Interviewer: What chemical problem does this site on the eukaryotic 40S ribosomal protein S13 pose?

Designer: It is a helical surface where arginines and lysines surround hydrophobic side chains, with a few acidic residues mixed in. A binder has to cover the nonpolar part while accommodating both kinds of charge. All structures and binding effects here are computed, not measured.

Interviewer: The target sequence is: MFSKISNVCKGMAPEIPEDLYHLVKKAVSIRKHLERCRKDRDSKYRLILVESRIHRLARYYKTSKALPPSWRYESSTASTLIG

The starting antibody Fv is: VH: EVQLQQSGPELVQPGASVKISCKTSGYTEIPNVIHWVKQSHGKSLEWIGGIIITYGTASYKQSFKDKATLTVDKSSSTAYMELNSLTSEDSAVYYCATAFFLYWGQGTLVTVSA VL: DILLTQSPAILSVSPGERVSFSCRASQSVSFDLHWFQQRINGSPRLLIEYTEDLMSGIPSRFSGSGSGTDFTLTINSVESEDIADYYCQQDASSPPTFGSGTKLEIK

Folding the sequences together gives this model.
Amino acid sequence: MFSKISNVCKGMAPEIPEDLYHLVKKAVSIRKHLERCRKDRDSKYRLILVESRIHRLARYYKTSKALPPSWRYESSTASTLIG
Amino acid sequence: EVQLQQSGPELVQPGASVKISCKTSGYTEIPNVIHWVKQSHGKSLEWIGGIIITYGTASYKQSFKDKATLTVDKSSSTAYMELNSLTSEDSAVYYCATAFFLYWGQGTLVTVSA
Amino acid sequence: DILLTQSPAILSVSPGERVSFSCRASQSVSFDLHWFQQRINGSPRLLIEYTEDLMSGIPSRFSGSGSGTDFTLTINSVESEDIADYYCQQDASSPPTFGSGTKLEIK
């Protein structure tokens, strides 16, 4: 059993693995920052990497059946995944 | 198969500049990022910065912002790192690596002699 | 910057022994902790990503565990080809950082 799966976030948040939830939260935070600071190149760079980690980790969890095959990260709706 | 081929070793004088190349092949994963990492003799690894090949967008560790310049040639999938104003403290092996440090180049030894 | 401290600096074991490498972060990195092997004159090689996810082609004698600030890499039964330096690496916070390293020696 994967220890990370047992850390599924509780309460009002969607049921996804805790590490994936934290990555989505980070991506949403960076996107909000970039709305105010559009020329922050370091944050643009970081966002690309964080979003790529989200996709890579989601692919892993879909293979291990800890995440539904239909689950998707989309930047336009990601804030709804973290409440 | 993924390969990162770096340019050969450099022996340079203090105050000079050096430009190291890193050509990628066989890498299809997104994002198309090249990291640069410094390893001084017998010491740990230190991230210098990274560049997104597709856009040329670079990010640097603060301590390297005045030392290193990262560029890319998109048509050849080659990333470059230029180190300026070299001192003996810049003598090290320099690696390039893909996103998430999945694949690494063979390293480029830079030796700054008096 | 997140400091990763590895202990001990040198591990010296006999073939077939179980060995564990410790990595401690100065602040929580959640599960975003990865392990690398570097043989003499070689480039670093990713062994384990996200604390416990073994990379393709890495022998099953390698495993990882931990979370937050305390992480462990374990080799169940050490082989002579495992002589190398081992580094942990975090990417929870920019800049990504590597640990101080632990050298594995075979008696």

Numbering runs sequentially along each chain, with antibody residues marked VH or VL and target residues unmarked. The first step changes VL F to Y at position 31, in CDR-L1, and A to D at position 92, in CDR-L3. What happens?

Designer: The pair is predicted to boost binding. VL Y31 keeps the phenylalanine's packing against K4 and D19 and adds hydrogen bonds to N7 and E18. VL D92 keeps the alanine's backbone hydrogen bond to K26, adds another to R46, and forms a salt bridge with K26. Either could explain the gain. This becomes the template, the best design so far, against which we compare the next step.

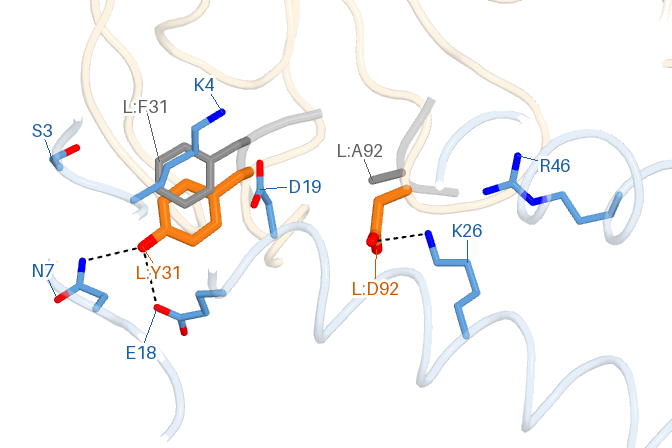
VL F to Y at position 31 and A to D at position 92 near target N7, E18 and K26, with old side chains gray, new ones orange and target residues blue. Throughout, dashed lines are the polar contacts of just the one model drawn; some don't hold up in repeat predictions, and the text doesn't count them.

Interviewer: What about VH S to W at position 59, in CDR-H2, with F to Y at position 100, in CDR-H3?

Designer: The modelled interaction gets much weaker, with no reliable bound arrangement. In the template, VH S59 hydrogen-bonds to D42, and VH F100 lies against S52, R53 and R56. Both replacements are larger, so crowding is plausible, but I cannot single out either.

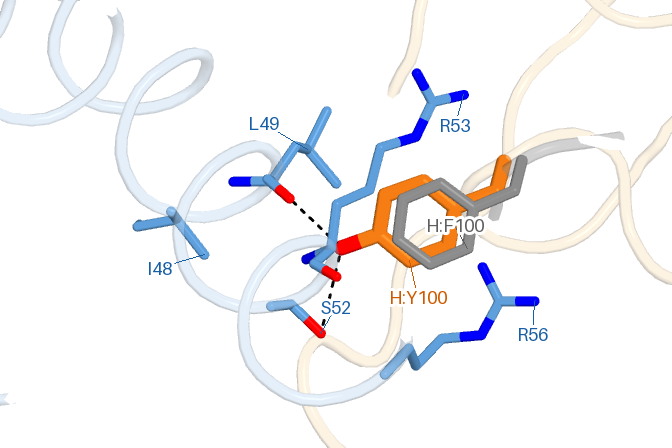
VH F to Y at position 100 beside target S52, R53 and R56.

Interviewer: And VH Y to R at position 55 with A to S at position 58, both in CDR-H2?

Designer: They are predicted to be harmless, without helping. VH R55 packs against I48 as the tyrosine does, perhaps using its hydrocarbon stem. VH position 58 only grazes D42 and Y45 either way. The template stays.

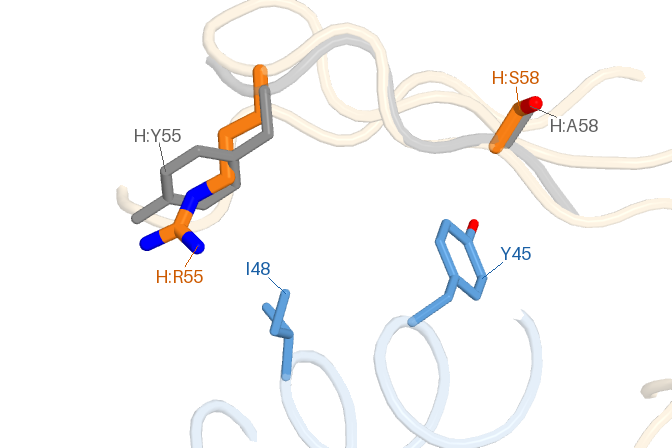
VH Y to R at position 55 and A to S at position 58 near target Y45 and I48.

Interviewer: How does VL Y to D at position 31 fare?

Designer: This substitution alone is expected to reduce affinity sharply, and the complex becomes too uncertain to read. Aspartate removes the ring that rests against E18 and D19 and would put negative charge near both, a likely source of repulsion.

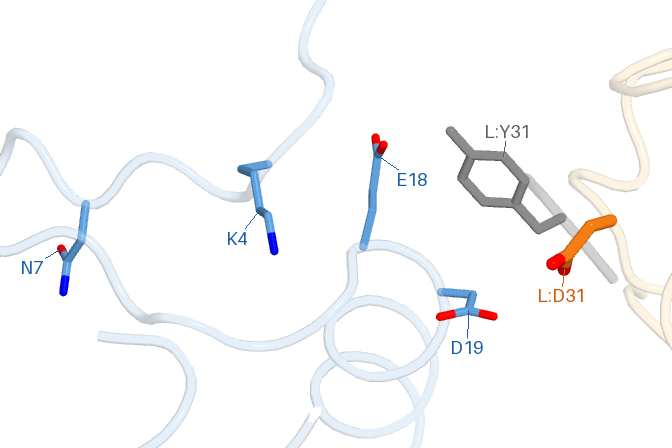
VL Y to D at position 31 near target K4, N7, E18 and D19.

Interviewer: Suppose we change VH G to M at position 50 and I to Y at position 52, in CDR-H2, plus VL Y to S at position 31.

Designer: That ranks far lower, without a dependable binding geometry. VH G50 sits at the edge of Y45, and VH I52 covers Y45 and I48. Added bulk may not fit there, while serine sacrifices the VL ring. Their effects cannot be separated.

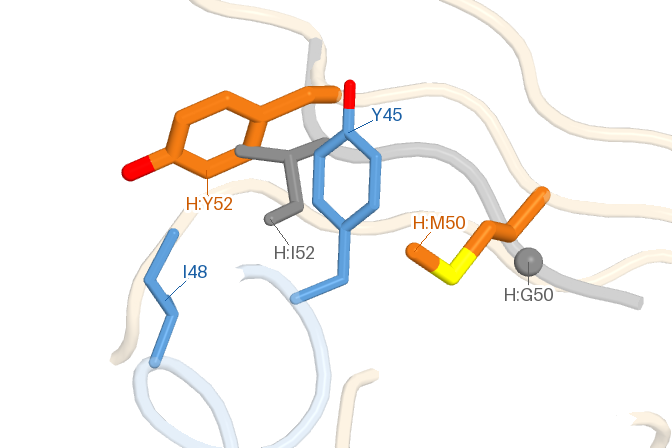
VH G to M at position 50 and I to Y at position 52 near target Y45 and I48.

Interviewer: What does VH T to L at position 57, in CDR-H2, do?

Designer: It is expected to enhance affinity. Threonine only brushes R41 and Y45, whereas leucine packs against both and against K44. The longer side chain probably helps by reaching the aromatic ring and the nonpolar stems of those basic residues. Elsewhere, VH I52 gains contact with L49. Leucine joins the template.

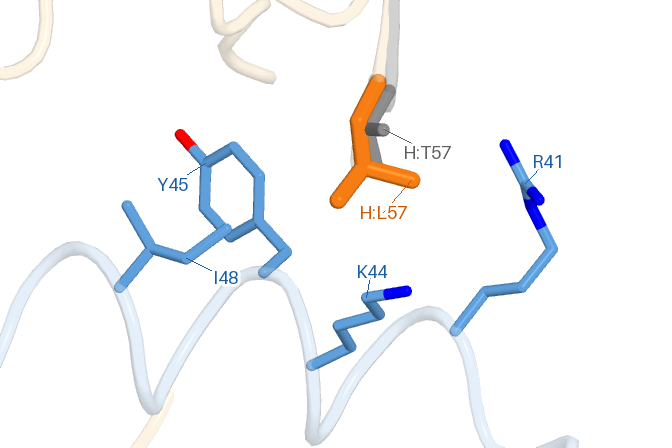
VH T to L at position 57 beside target R41, K44 and Y45.

Interviewer: Next, VH P to L at position 31, in CDR-H1, with G to L at position 50?

Designer: Together they are predicted to diminish binding severely, and no convincing complex emerges. VH P31 normally rests on I48 and S52. Replacing proline and glycine could disturb the loop shapes as well as crowd the interface.

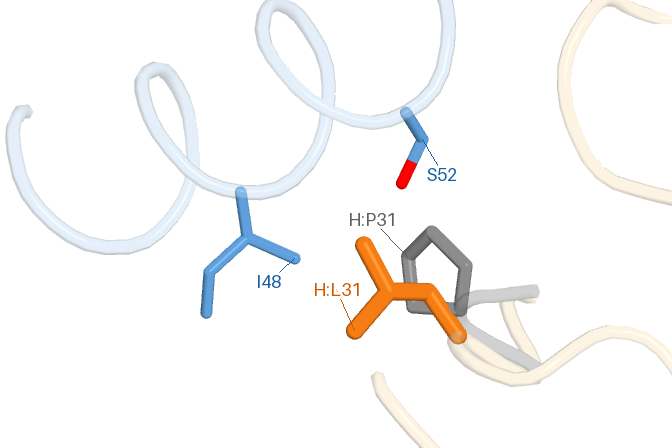
VH P to L at position 31 beside target I48 and S52.

Interviewer: What about VH E to R at position 29, in CDR-H1, with H to V at position 35?

Designer: The design ranks about level, so the template stays. VH E29 forms salt bridges with R56 and R59, whereas arginine puts positive charge near R59. VH position 35 remains marginal to Y45. New packing by VH V33 and VH F100 might compensate, but the contacts do not clearly explain the tolerance.

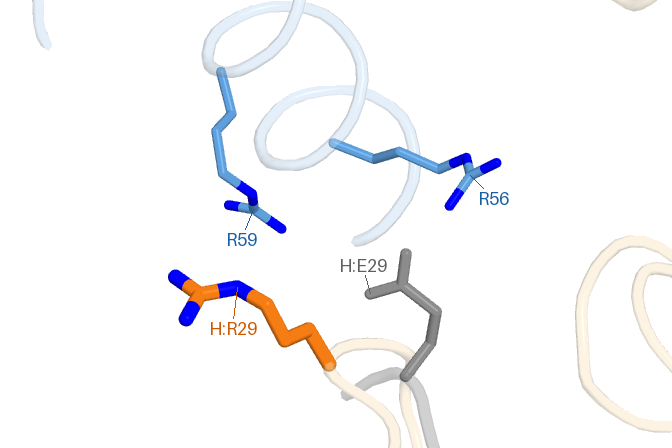
VH E to R at position 29 near target R56 and R59.

Interviewer: Take VH E to D at position 29, VH L to D at position 102, in CDR-H3, and VL D to G at position 92.

Designer: The combination is predicted to be harmful. VH D102 trades packing against R56 for a salt bridge, but the shorter VH D29 makes no lasting contact. VL G92 loses the K26 salt bridge and the hydrogen bonds to H22 and R46. Those losses seem to outweigh the new charge pair.

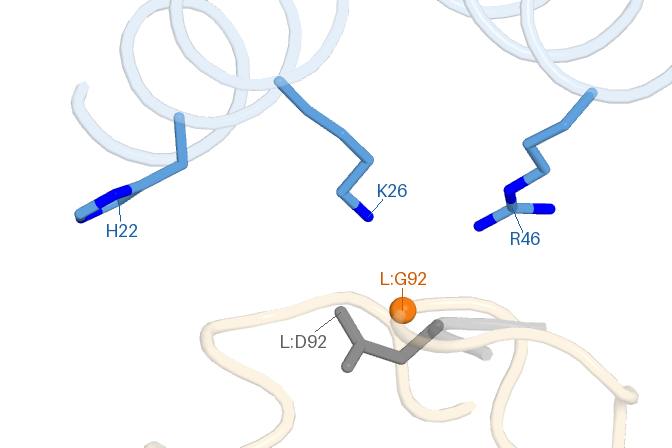
VL D to G at position 92 near target H22, K26 and R46.

Interviewer: And VL D to E at position 91, in CDR-L3?

Designer: Predicted binding is essentially unchanged. The backbone hydrogen bond to R46 persists, while the longer acid shifts its salt bridge from R46 to R53. That looks like an even trade, and the template keeps aspartate.

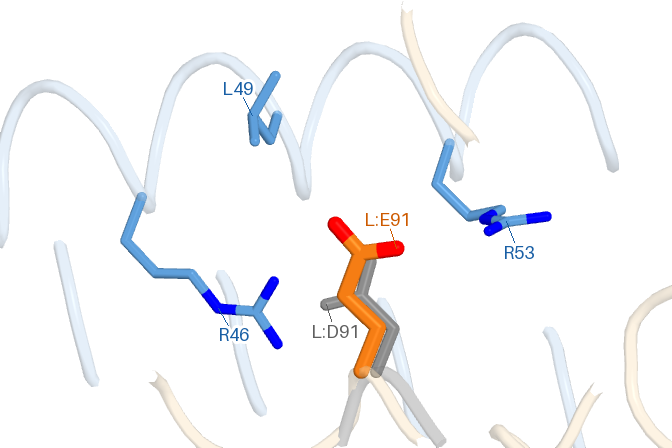
VL D to E at position 91 near target R46 and R53.

Interviewer: How about VH G to L at position 50, VH F to Y at position 100, and VL D to E at position 92?

Designer: The modelled interaction becomes far weaker. Locally, things look reasonable: VH L50 reaches Y45, VH Y100 hydrogen-bonds to S52 and the target backbone, and VL E92 retains the K26 salt bridge. However, VH position 100 loses its packing on R56, VL position 92 its bond to R46, and VH E29 its bridge to R56. Added bulk may displace the neighboring contacts.

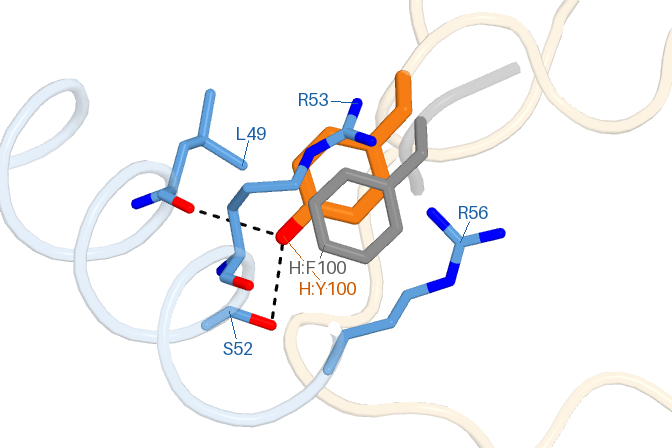
VH F to Y at position 100 near target L49, S52, R53 and R56.

Interviewer: Consider VL S to F at position 30, in CDR-L1, D to I at position 53, in CDR-L2, and D to E at position 91.

Designer: This ranks higher, and all three enter the template. VL F30 offers H22 a broader surface than serine does. VL I53 keeps the contact with Y60 while removing a negative charge near D19. VL E91 again switches to R53. Since that substitution is neutral alone, I suspect the other two, without being able to divide the credit.

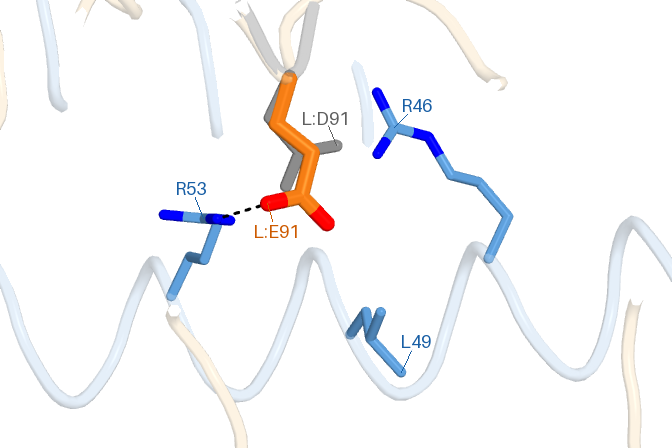
VL D to E at position 91 beside target R46, L49 and R53.

Interviewer: What follows from VH F to L at position 100, with VL F to D at position 30 and D to A at position 92?

Designer: They are expected to reduce affinity. VH L100 keeps R53 and R56 but loses S52. VL D30 still touches H22, though without a ring. VL A92 preserves the backbone bonds but gives up the K26 salt bridge and H22 hydrogen bond. Any of these could contribute.

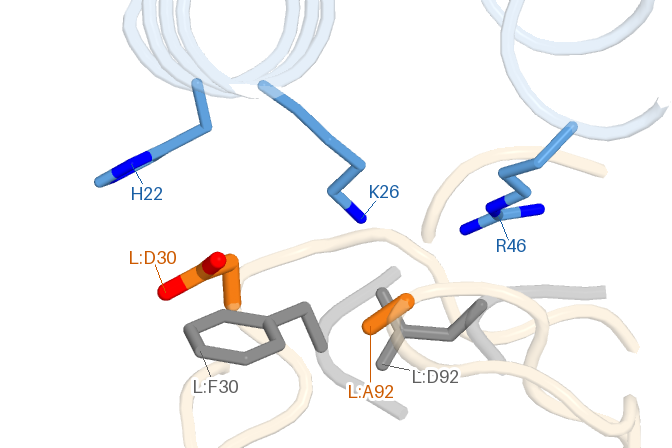
VL F to D at position 30 and D to A at position 92 near target H22, K26 and R46.

Interviewer: Now VH E to W at position 29, I to M at position 52, and S to Y at position 59?

Designer: The predicted interaction gets weaker. VH W29 loses the R59 salt bridge and finds no stable partner. VH M52 holds Y45 and I48 but not L49, and VH Y59 replaces the D42 hydrogen bond with packing. Since losing the VH E29 charge is tolerated in an earlier step, that alone may not explain it.

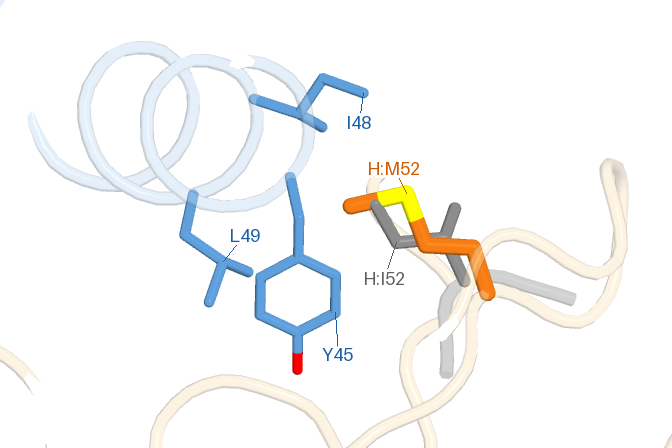
VH I to M at position 52 near target Y45, I48 and L49.

Interviewer: What about VH P to V at position 31?

Designer: It is predicted to be harmless, with no gain to carry forward. Valine keeps S52 and loses I48, while VL picks up contacts with K4. Proline itself appears dispensable.

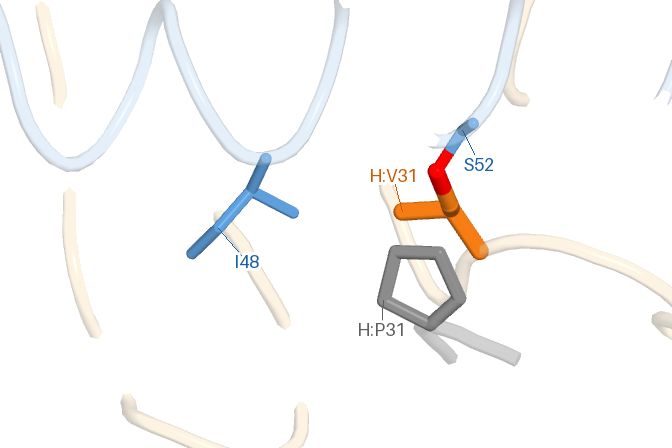
VH P to V at position 31 beside target I48 and S52.

Interviewer: And VL E to S at position 52, in CDR-L2?

Designer: Expected affinity hardly moves. Neither residue engages the target consistently, which probably explains the indifference. The template stays.

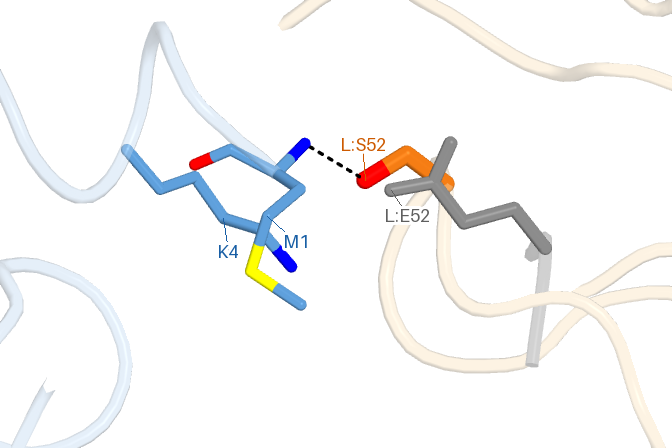
VL E to S at position 52 with target M1 and K4.

Interviewer: How do VH I to L at position 30, in CDR-H1, and F to T at position 100 compare?

Designer: They are predicted to diminish binding. VH position 30 only skims S52 either way. VH T100 retains R53 and R56 but loses S52, so its smaller surface is the likelier cause, though it is not isolated.

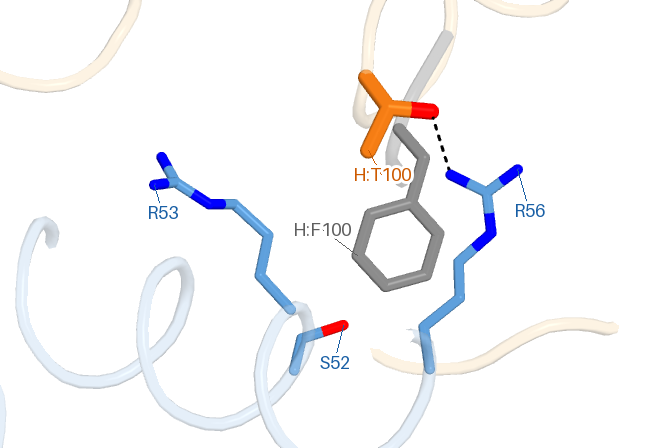
VH F to T at position 100 beside target S52, R53 and R56.

Interviewer: And VH L to D at position 57 with F to L at position 100?

Designer: The pair ranks alongside the template and is not kept. VH D57 gives up Y45 but forms a salt bridge with K44. VH L100 this time retains S52, R53 and R56 and adds L49. A ring therefore seems optional there, at least in this combination.

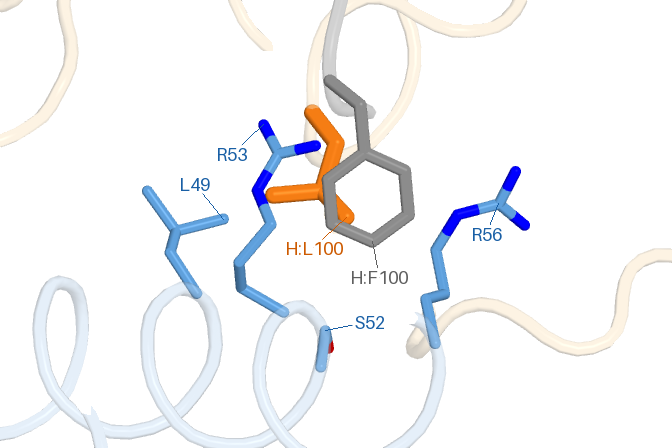
VH F to L at position 100 near target L49, S52, R53 and R56.

Interviewer: Which design comes out best overall?

Designer: The template carrying VH L57 and VL F30, Y31, I53, E91 and D92. It ranks far higher than the start, with a confidently predicted interface. Its sequence is: VH: EVQLQQSGPELVQPGASVKISCKTSGYTEIPNVIHWVKQSHGKSLEWIGGIIITYGLASYKQSFKDKATLTVDKSSSTAYMELNSLTSEDSAVYYCATAFFLYWGQGTLVTVSA VL: DILLTQSPAILSVSPGERVSFSCRASQSVFYDLHWFQQRINGSPRLLIEYTEILMSGIPSRFSGSGSGTDFTLTINSVESEDIADYYCQQEDSSPPTFGSGTKLEIK

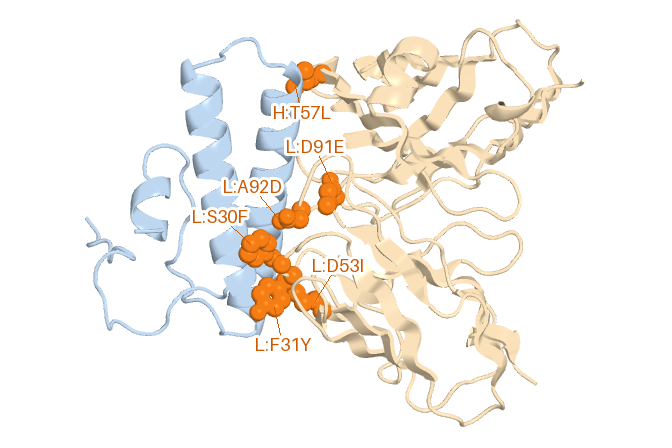
The final complex, with the target pale blue, the binder pale orange and side chains that differ from the start as orange spheres.

Interviewer: So what does this target want from a binder?

Designer: The predictions favor hydrophobic coverage of Y45, I48 and L49, with isoleucine at VH position 52 and leucine at VH position 57. Phenylalanine at VH position 100 covers S52, R53 and R56, and leucine can sometimes serve. On VL, they favor tyrosine at position 31 facing E18 and D19, and acids at positions 91 and 92 facing R53 and K26. Phenylalanine at VL position 30 and isoleucine at VL position 53 appear to suit H22 and Y60.

Avoid aspartate at VL position 31. Be wary of enlarging VH G50, putting tyrosine at VH position 100, or removing the acid at VL position 92. Those are tested only alongside other substitutions, but every design containing one is predicted to bind more weakly than its template.